The target is the head decoration protein of an unclassified Mesorhizobium.

Target sequence: MWTENVALVAHEGRHAAEFILSEGNGHISRDLGKAGATLAPGAVVKLSGNKLVSYDGTGTVAGIMMYDCVDDAIVTFIVRKAEVNGKLLTSTEQTSGEIDAGAIAGLLALGIAVR

Starting nanobody, numbered sequentially rather than by an antibody scheme: QVQLQESGGGLVQPGGSLRLSCAASGTDHNMYYMGWYRQAPGKERELVASIIDDEDTYYAESVEGRFTISRDNVKNTLYLQMNSLKPEDTAMYYCRDDQRGSWGQGTQVTVSS

The two are predicted to dock like this:
């Protein structure tokens, strides 16, 4: 059960930011990208052409989505210098509610620690 | 859930200016990604400008330096200031909630001498 204060129950920050345990100052952990699909917060992504799509076990992990978005949206996403809760991430490959080993290795290669 | 209503379009001479507005209603949520798109007759809809989390902006090359995207989070209104308008800017202009995919109905901009 999560704790609420009476006047300021806000859930959008919790959904979008919950996977981030730490990140670099001044948003140095984030870049701009173009969405190539509908994506959810915590989705591990790769580039297909010049657009971000869900990581599917092939290709190179590009980062992690921060917020909901739809195709062709310009978005910010986590690309480096962050520590994240792996249980709150998703990829196209599923294993007992955790992202696949390829996604974890790809994030580590970017300098994103998965806990 | 969000409803978007564009306004501010019209007929203008080349070199003129227009300011488009997009009023958002039906949500208390932050809309972190919003954009302006346009569609000229016989062409595909294209992104014109995006505003990201109130801090970052993106512009298509064809409008950079002439158009400015902004928003007022108190009024839940997205703006597009369009300066130095050219005939090539003639199109139906739409705002979109780029998180959820909701579109406005569009407002026509016509630049003609």

All structures and binding effects described here are computed, and none has been tested by experiment.

## Step 1: D53E

Binder D53, in CDR2, only grazes target Y67. Lengthening it to glutamate is predicted to strengthen binding, and D53E enters the baseline. E53 packs against Y67, and binder Y33 gains a further hydrogen bond to target T76. Since the charge is unchanged, the benefit probably comes from the reach of the extra methylene.

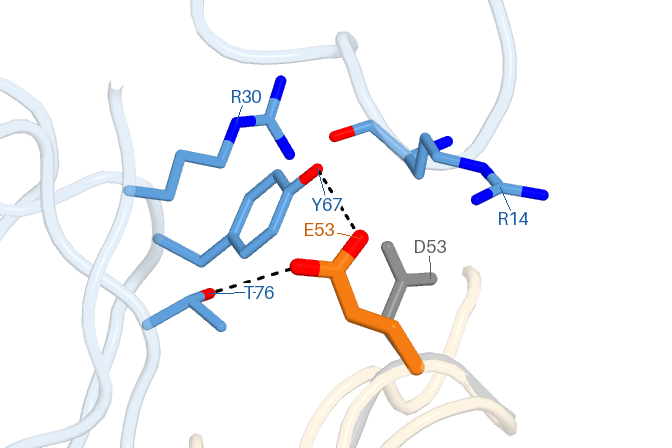
D53E is shown near target R14, R30, Y67 and T76, with the old side chain gray, the new one orange and target residues blue. In every panel, a dashed line is a polar contact in that particular model; the text follows the consensus of the predictions, so the two can differ.

## Step 2: E55D

E55D shortens a CDR2 side chain that has no stable contact with the target. Predicted binding is essentially unchanged, and the baseline keeps E55. The aspartate also makes no lasting contact, so the length of an acidic residue here seems to matter little.

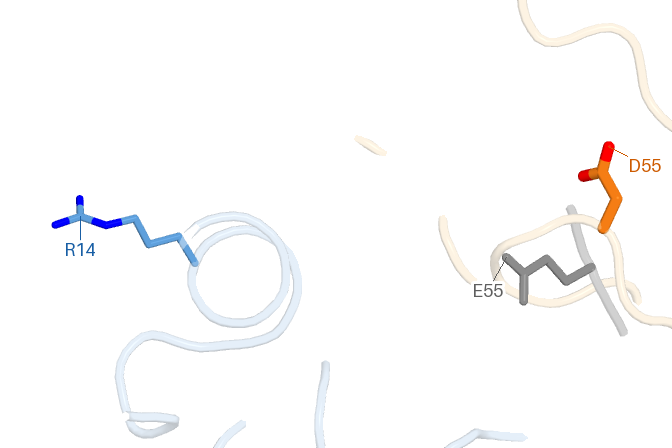
E55D is shown with target R14.

## Step 3: R96Q

In CDR3, binder R96 hydrogen-bonds to the backbone of D71 in a target loop. Replacing it with glutamine gives a predicted loss, so R96 stays. The nanobody adopts a different pose, in which Q96 merely brushes target Y67 and T76. The shorter, neutral side chain may be unable to maintain a backbone bond that helps orient the binder.

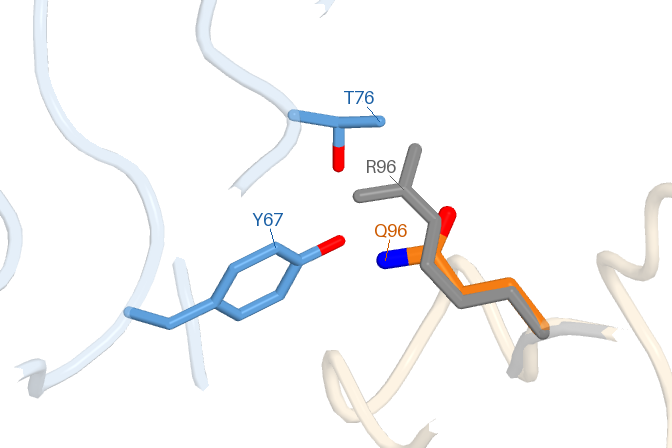
R96Q is shown near target Y67 and T76, with the old binder laid onto the new pose.

## Step 4: Y32Q

Y32Q removes a CDR1 aromatic ring that rests against target Y67. The variant is a poorer predicted binder and is set aside. Q32 finds no steady partner, and binder Q99 loses its hydrogen bond to the backbone of target D68. The cost may therefore involve a disturbance of CDR3, and cannot be assigned to the missing ring alone.

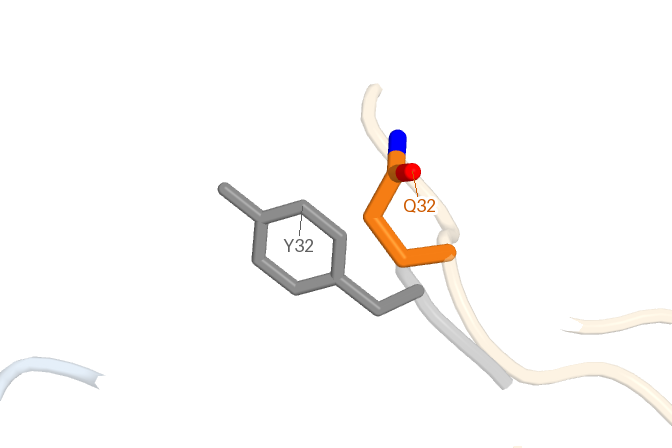
Y32Q is shown with the old binder laid onto the new pose and no target residue close enough to draw.

## Step 5: E53Y

Binder E53, which packs against target Y67, becomes tyrosine. The edit is predicted to impair binding severely, and E53 is retained. The variant cannot be placed on the target with confidence, so its contacts are unknown. A bulky, rigid ring may fit poorly where the flexible glutamate sits, and removing the negative charge may also contribute.

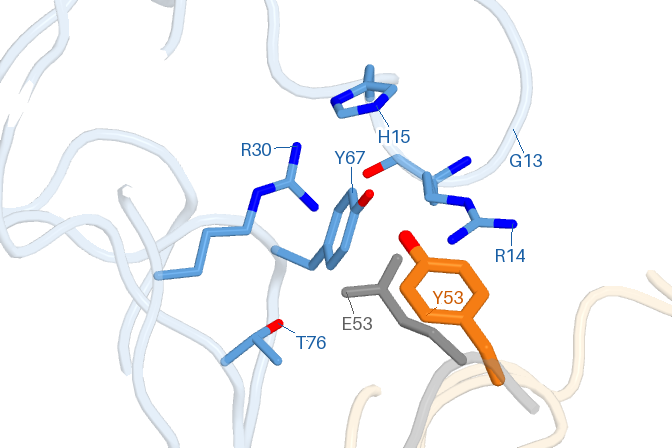
E53Y is laid onto the earlier design's pose, near target residues including R14, R30, Y67 and T76.

## Step 6: Y32N

Y32N puts a small amide in place of the binder ring that lies against target Y67. Predicted binding stays about level, and the baseline keeps Y32. N32 has no stable contact, and packing is also lost between binder Y33 and target C69 and between binder S50 and target I74. The ring thus appears dispensable. Unlike Y32Q, this edit spares the hydrogen bond from binder Q99, which may account for the difference, though the contacts do not explain why the packing losses are tolerated.

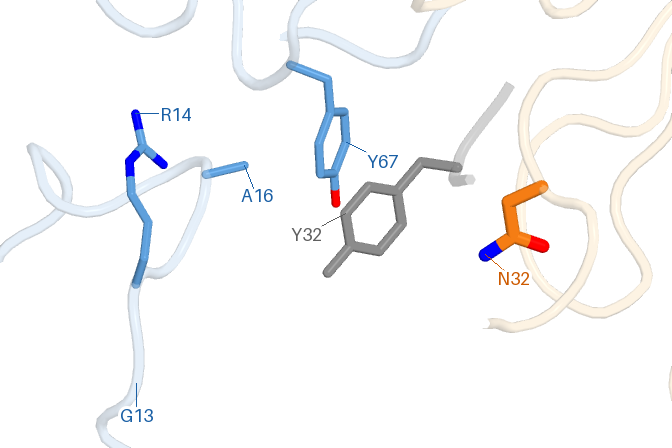
Y32N is shown with target G13, R14, A16 and Y67.

## Step 7: I52L

Binder I52, in CDR2, lies against the target strand residues L32 and I74. Exchanging it for its isomer leucine is predicted to boost binding, and I52L joins D53E in the baseline. L52 keeps those contacts and also reaches target V75 and T76, while binder E53 now packs against T76 too. Moving the side-chain branch one carbon outward probably lets the same hydrophobic volume fit the strands more closely.

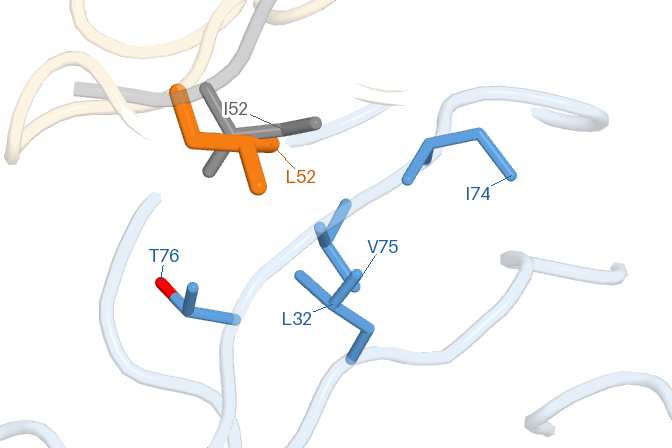
I52L is shown with target L32, I74, V75 and T76.

## Step 8: N30R

N30R introduces a long, positive side chain at a CDR1 position with no steady target contact. There is no appreciable predicted gain or loss, and binder N30 stays. The new arginine only skims target R14, a like-charged residue that is unlikely to offer it much attraction.

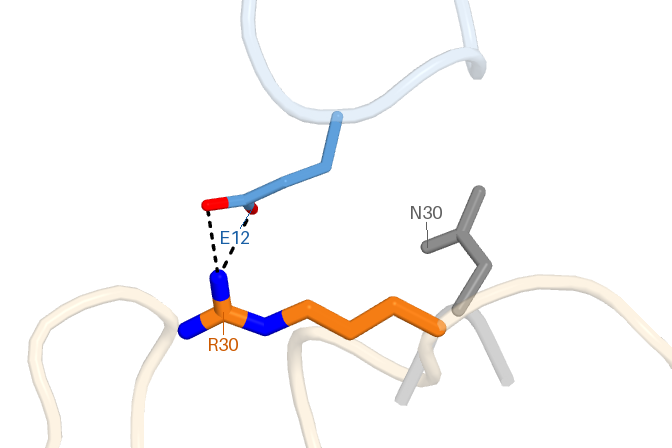
The binder edit N30R is shown with target E12.

## Step 9: D98E

Binder D98, in CDR3, forms a backbone-to-backbone hydrogen bond with target V70 and packs against target A73. Extending it to glutamate causes a large predicted loss, and the edit is dropped. The bond to V70 survives, but the A73 packing disappears, as does the hydrogen bond from binder R96 to the target D71 backbone. With charge conserved, the likely cause is that the longer side chain upsets the close fit of CDR3 against the target loop.

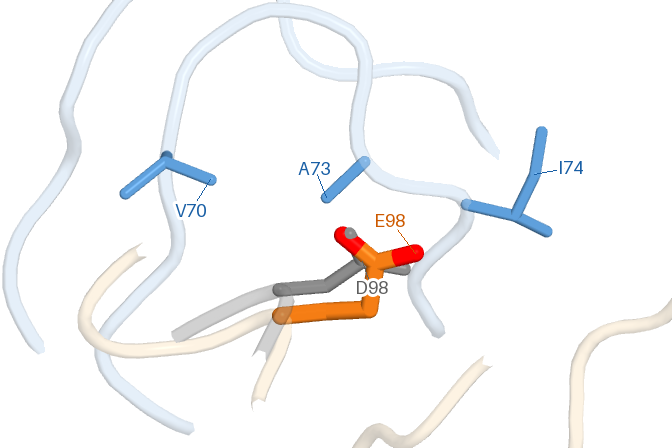
D98E is shown with target V70, A73 and I74.

## Step 10: D98W

D98W replaces the same aspartate, which contacts target V70 and A73, with a large indole. This is predicted to weaken binding sharply, and the baseline is unchanged. No reliable pose emerges. Together with D98E, the result suggests limited room at this position, although tryptophan also removes the charge.

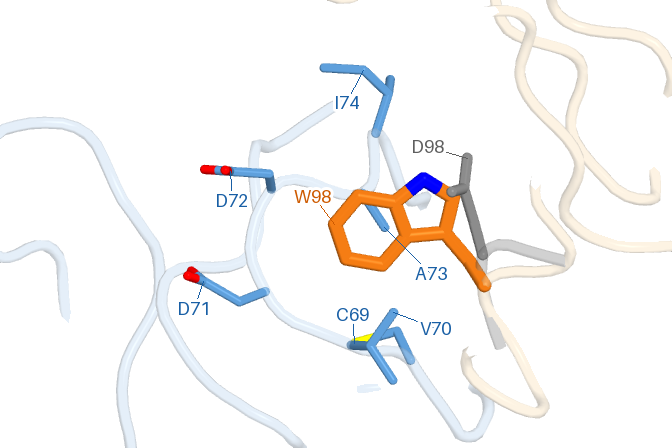
D98W is laid onto the earlier design's pose, beside target residues C69 through I74.

## Step 11: D56I

Binder D56, in CDR2, has no lasting contact with the target. Changing it to isoleucine is predicted to improve binding, and the baseline now carries D53E, I52L and D56I. I56 packs against target L32. A nonpolar side chain suits a leucine surface better than a carboxylate does, and it probably extends the hydrophobic patch around binder L52.

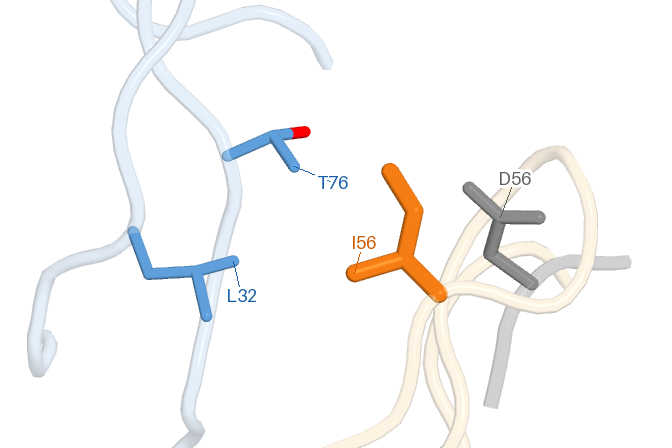
D56I is shown with target L32 and T76.

## Step 12: D98Y

Tyrosine replaces binder D98, which bonds to the target V70 backbone and rests on A73. The variant is a much poorer predicted binder, so D98 remains. Its placement on the target is too uncertain to assign contacts. As with glutamate and tryptophan, the side chain is larger than aspartate, making size the simplest shared explanation.

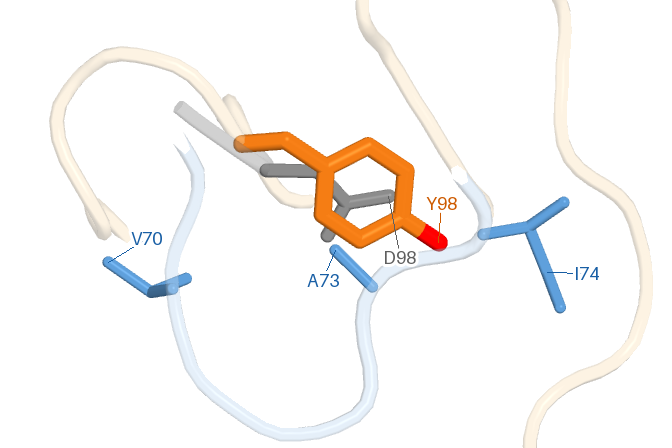
D98Y is laid onto the earlier design's pose, near target V70, A73 and I74.

## Step 13: D28S

D28S removes a negative charge from a CDR1 position that does not steadily engage the target. The predicted effect is neutral, and the edit is not carried forward. Serine likewise forms no stable contact, consistent with a position that contributes little to the interface.

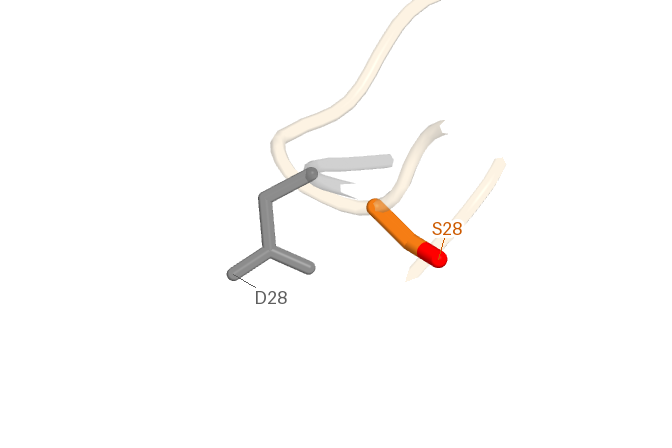
D28S is shown with the old binder laid onto the new pose and no target residue near enough to draw.

## Step 14: N30V

Binder N30, which lacks a steady partner on the target, becomes a small hydrophobic valine. Predicted binding is much the same, and N30 is kept. V30 makes no persistent contact either. The similar results for arginine and valine suggest that this position is too peripheral for its chemistry to count for much.

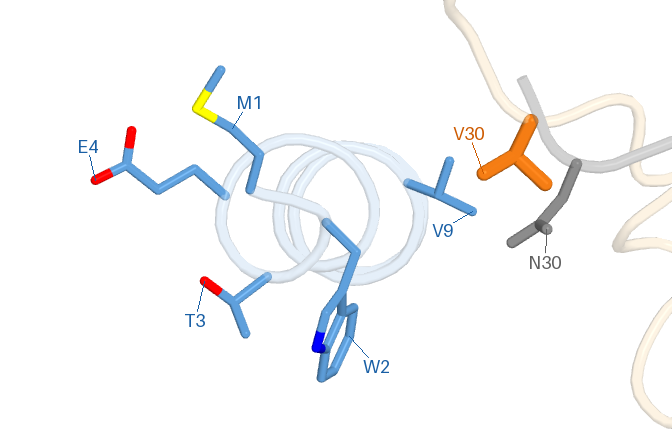
N30V is shown with target M1, W2, T3, E4 and V9.

## Step 15: E55F

E55F substitutes an aromatic ring for a CDR2 glutamate with no stable target contact. It is predicted to diminish binding and is not adopted. F55 touches target T3 only lightly, while binder S50 loses its packing against target I74 and binder R96 loses its bond to the target D71 backbone. The ring appears to unsettle contacts elsewhere without finding a useful surface of its own.

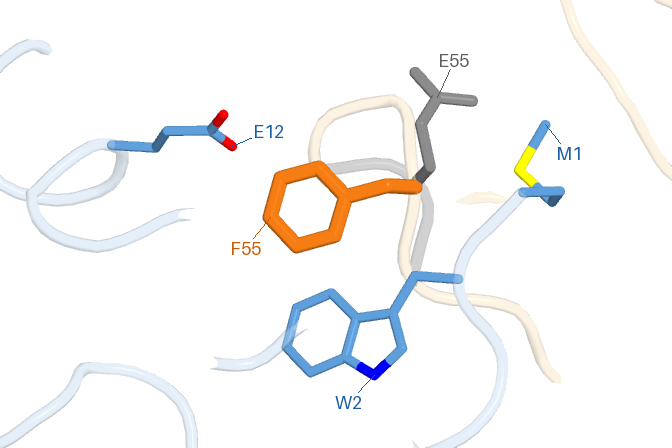
E55F is shown near target M1, W2 and E12, with the old binder laid onto the new pose.

## Step 16: Y33R

Binder Y33, in CDR1, packs against target Y67, C69 and V75 and hydrogen-bonds with T76, including its backbone. Substituting arginine brings a large predicted loss, and Y33 stays. The variant has no dependable pose. Arginine can donate hydrogen bonds, but it probably cannot reproduce the ring's packing, and it would place a charge among largely nonpolar neighbors.

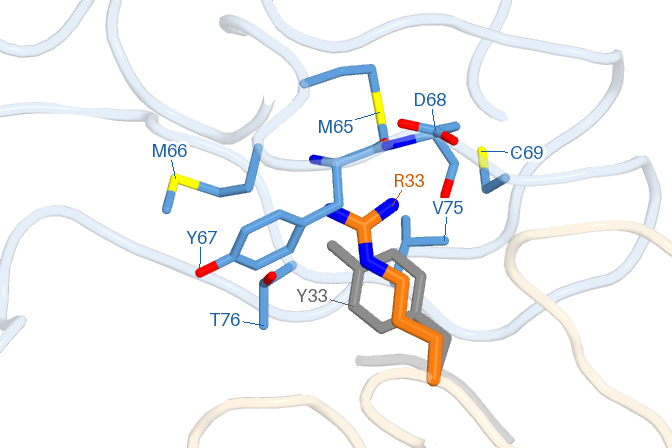
Y33R is laid onto the earlier design's pose, among target residues including Y67, C69, V75 and T76.

## Step 17: E53N

In the current baseline, binder E53 forms a salt bridge with target R30, packs against Y67 and T76, and hydrogen-bonds to T76. Replacing it with asparagine is predicted to weaken binding greatly, so E53 is retained. The pose shifts, and N53 holds no steady contact. A shorter, neutral amide cannot form the salt bridge and probably falls short of the other partners. With the aspartate and tyrosine results, this suggests that the position needs both reach and negative charge.

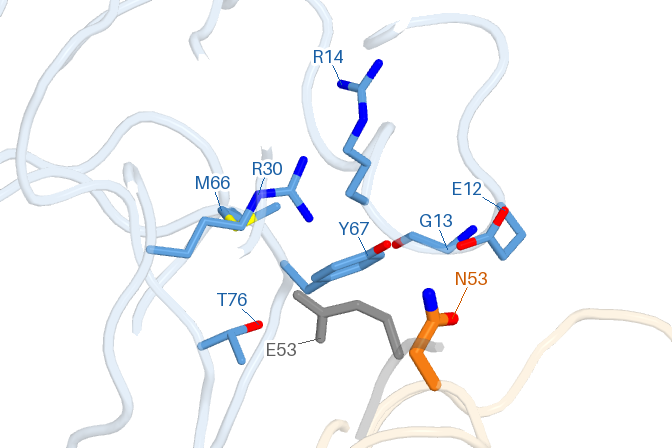
E53N is shown with target residues including R14, R30, Y67 and T76.

## The final design

The best design carries I52L, D53E and D56I, all in CDR2. It is a far better predicted binder than the starting nanobody, and its interface is modeled with confidence.

Final sequence: QVQLQESGGGLVQPGGSLRLSCAASGTDHNMYYMGWYRQAPGKERELVASILEDEITYYAESVEGRFTISRDNVKNTLYLQMNSLKPEDTAMYYCRDDQRGSWGQGTQVTVSS

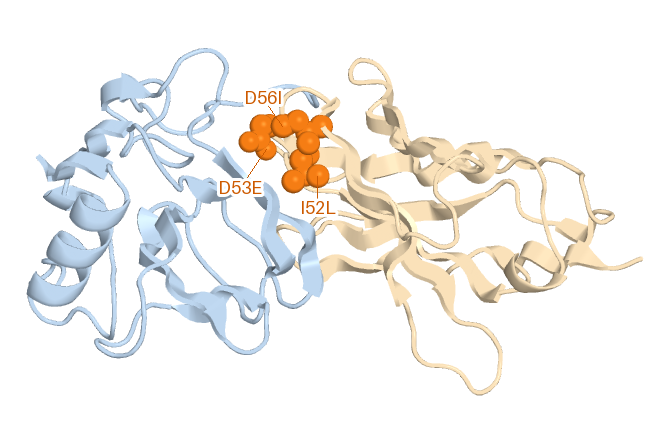
The final complex is shown with the target pale blue, the binder pale orange and the side chains changed by I52L, D53E and D56I as orange spheres.

## What the predictions favor

On the target's strands, the predictions favor well-fitted hydrophobic side chains. Leucine at binder position 52 covers target I74, V75 and T76, and isoleucine at 56 meets target L32. Binder L47, S50 and Y58 also pack against I74, although no edit tests them. Alongside this patch, the models favor tyrosine at binder position 33, which combines ring packing with hydrogen bonds to target T76, and glutamate at 53, which reaches target R30, Y67 and T76.

Along the target loop from D68 to D71, the modeled interface relies on backbone hydrogen bonds made by CDR3. These go with a long arginine at binder position 96, a compact aspartate at 98 and the unedited Q99.

The predictions argue against enlarging binder D98, even by one methylene, and against glutamine at 96, arginine at 33, tyrosine or asparagine at 53, and phenylalanine at 55. Binder position 32 accepts asparagine but not glutamine, while 28 and 30 are indifferent to the edits tried. Added hydrophobicity is favored only where it finds a nonpolar partner, as binder I56 does in target L32.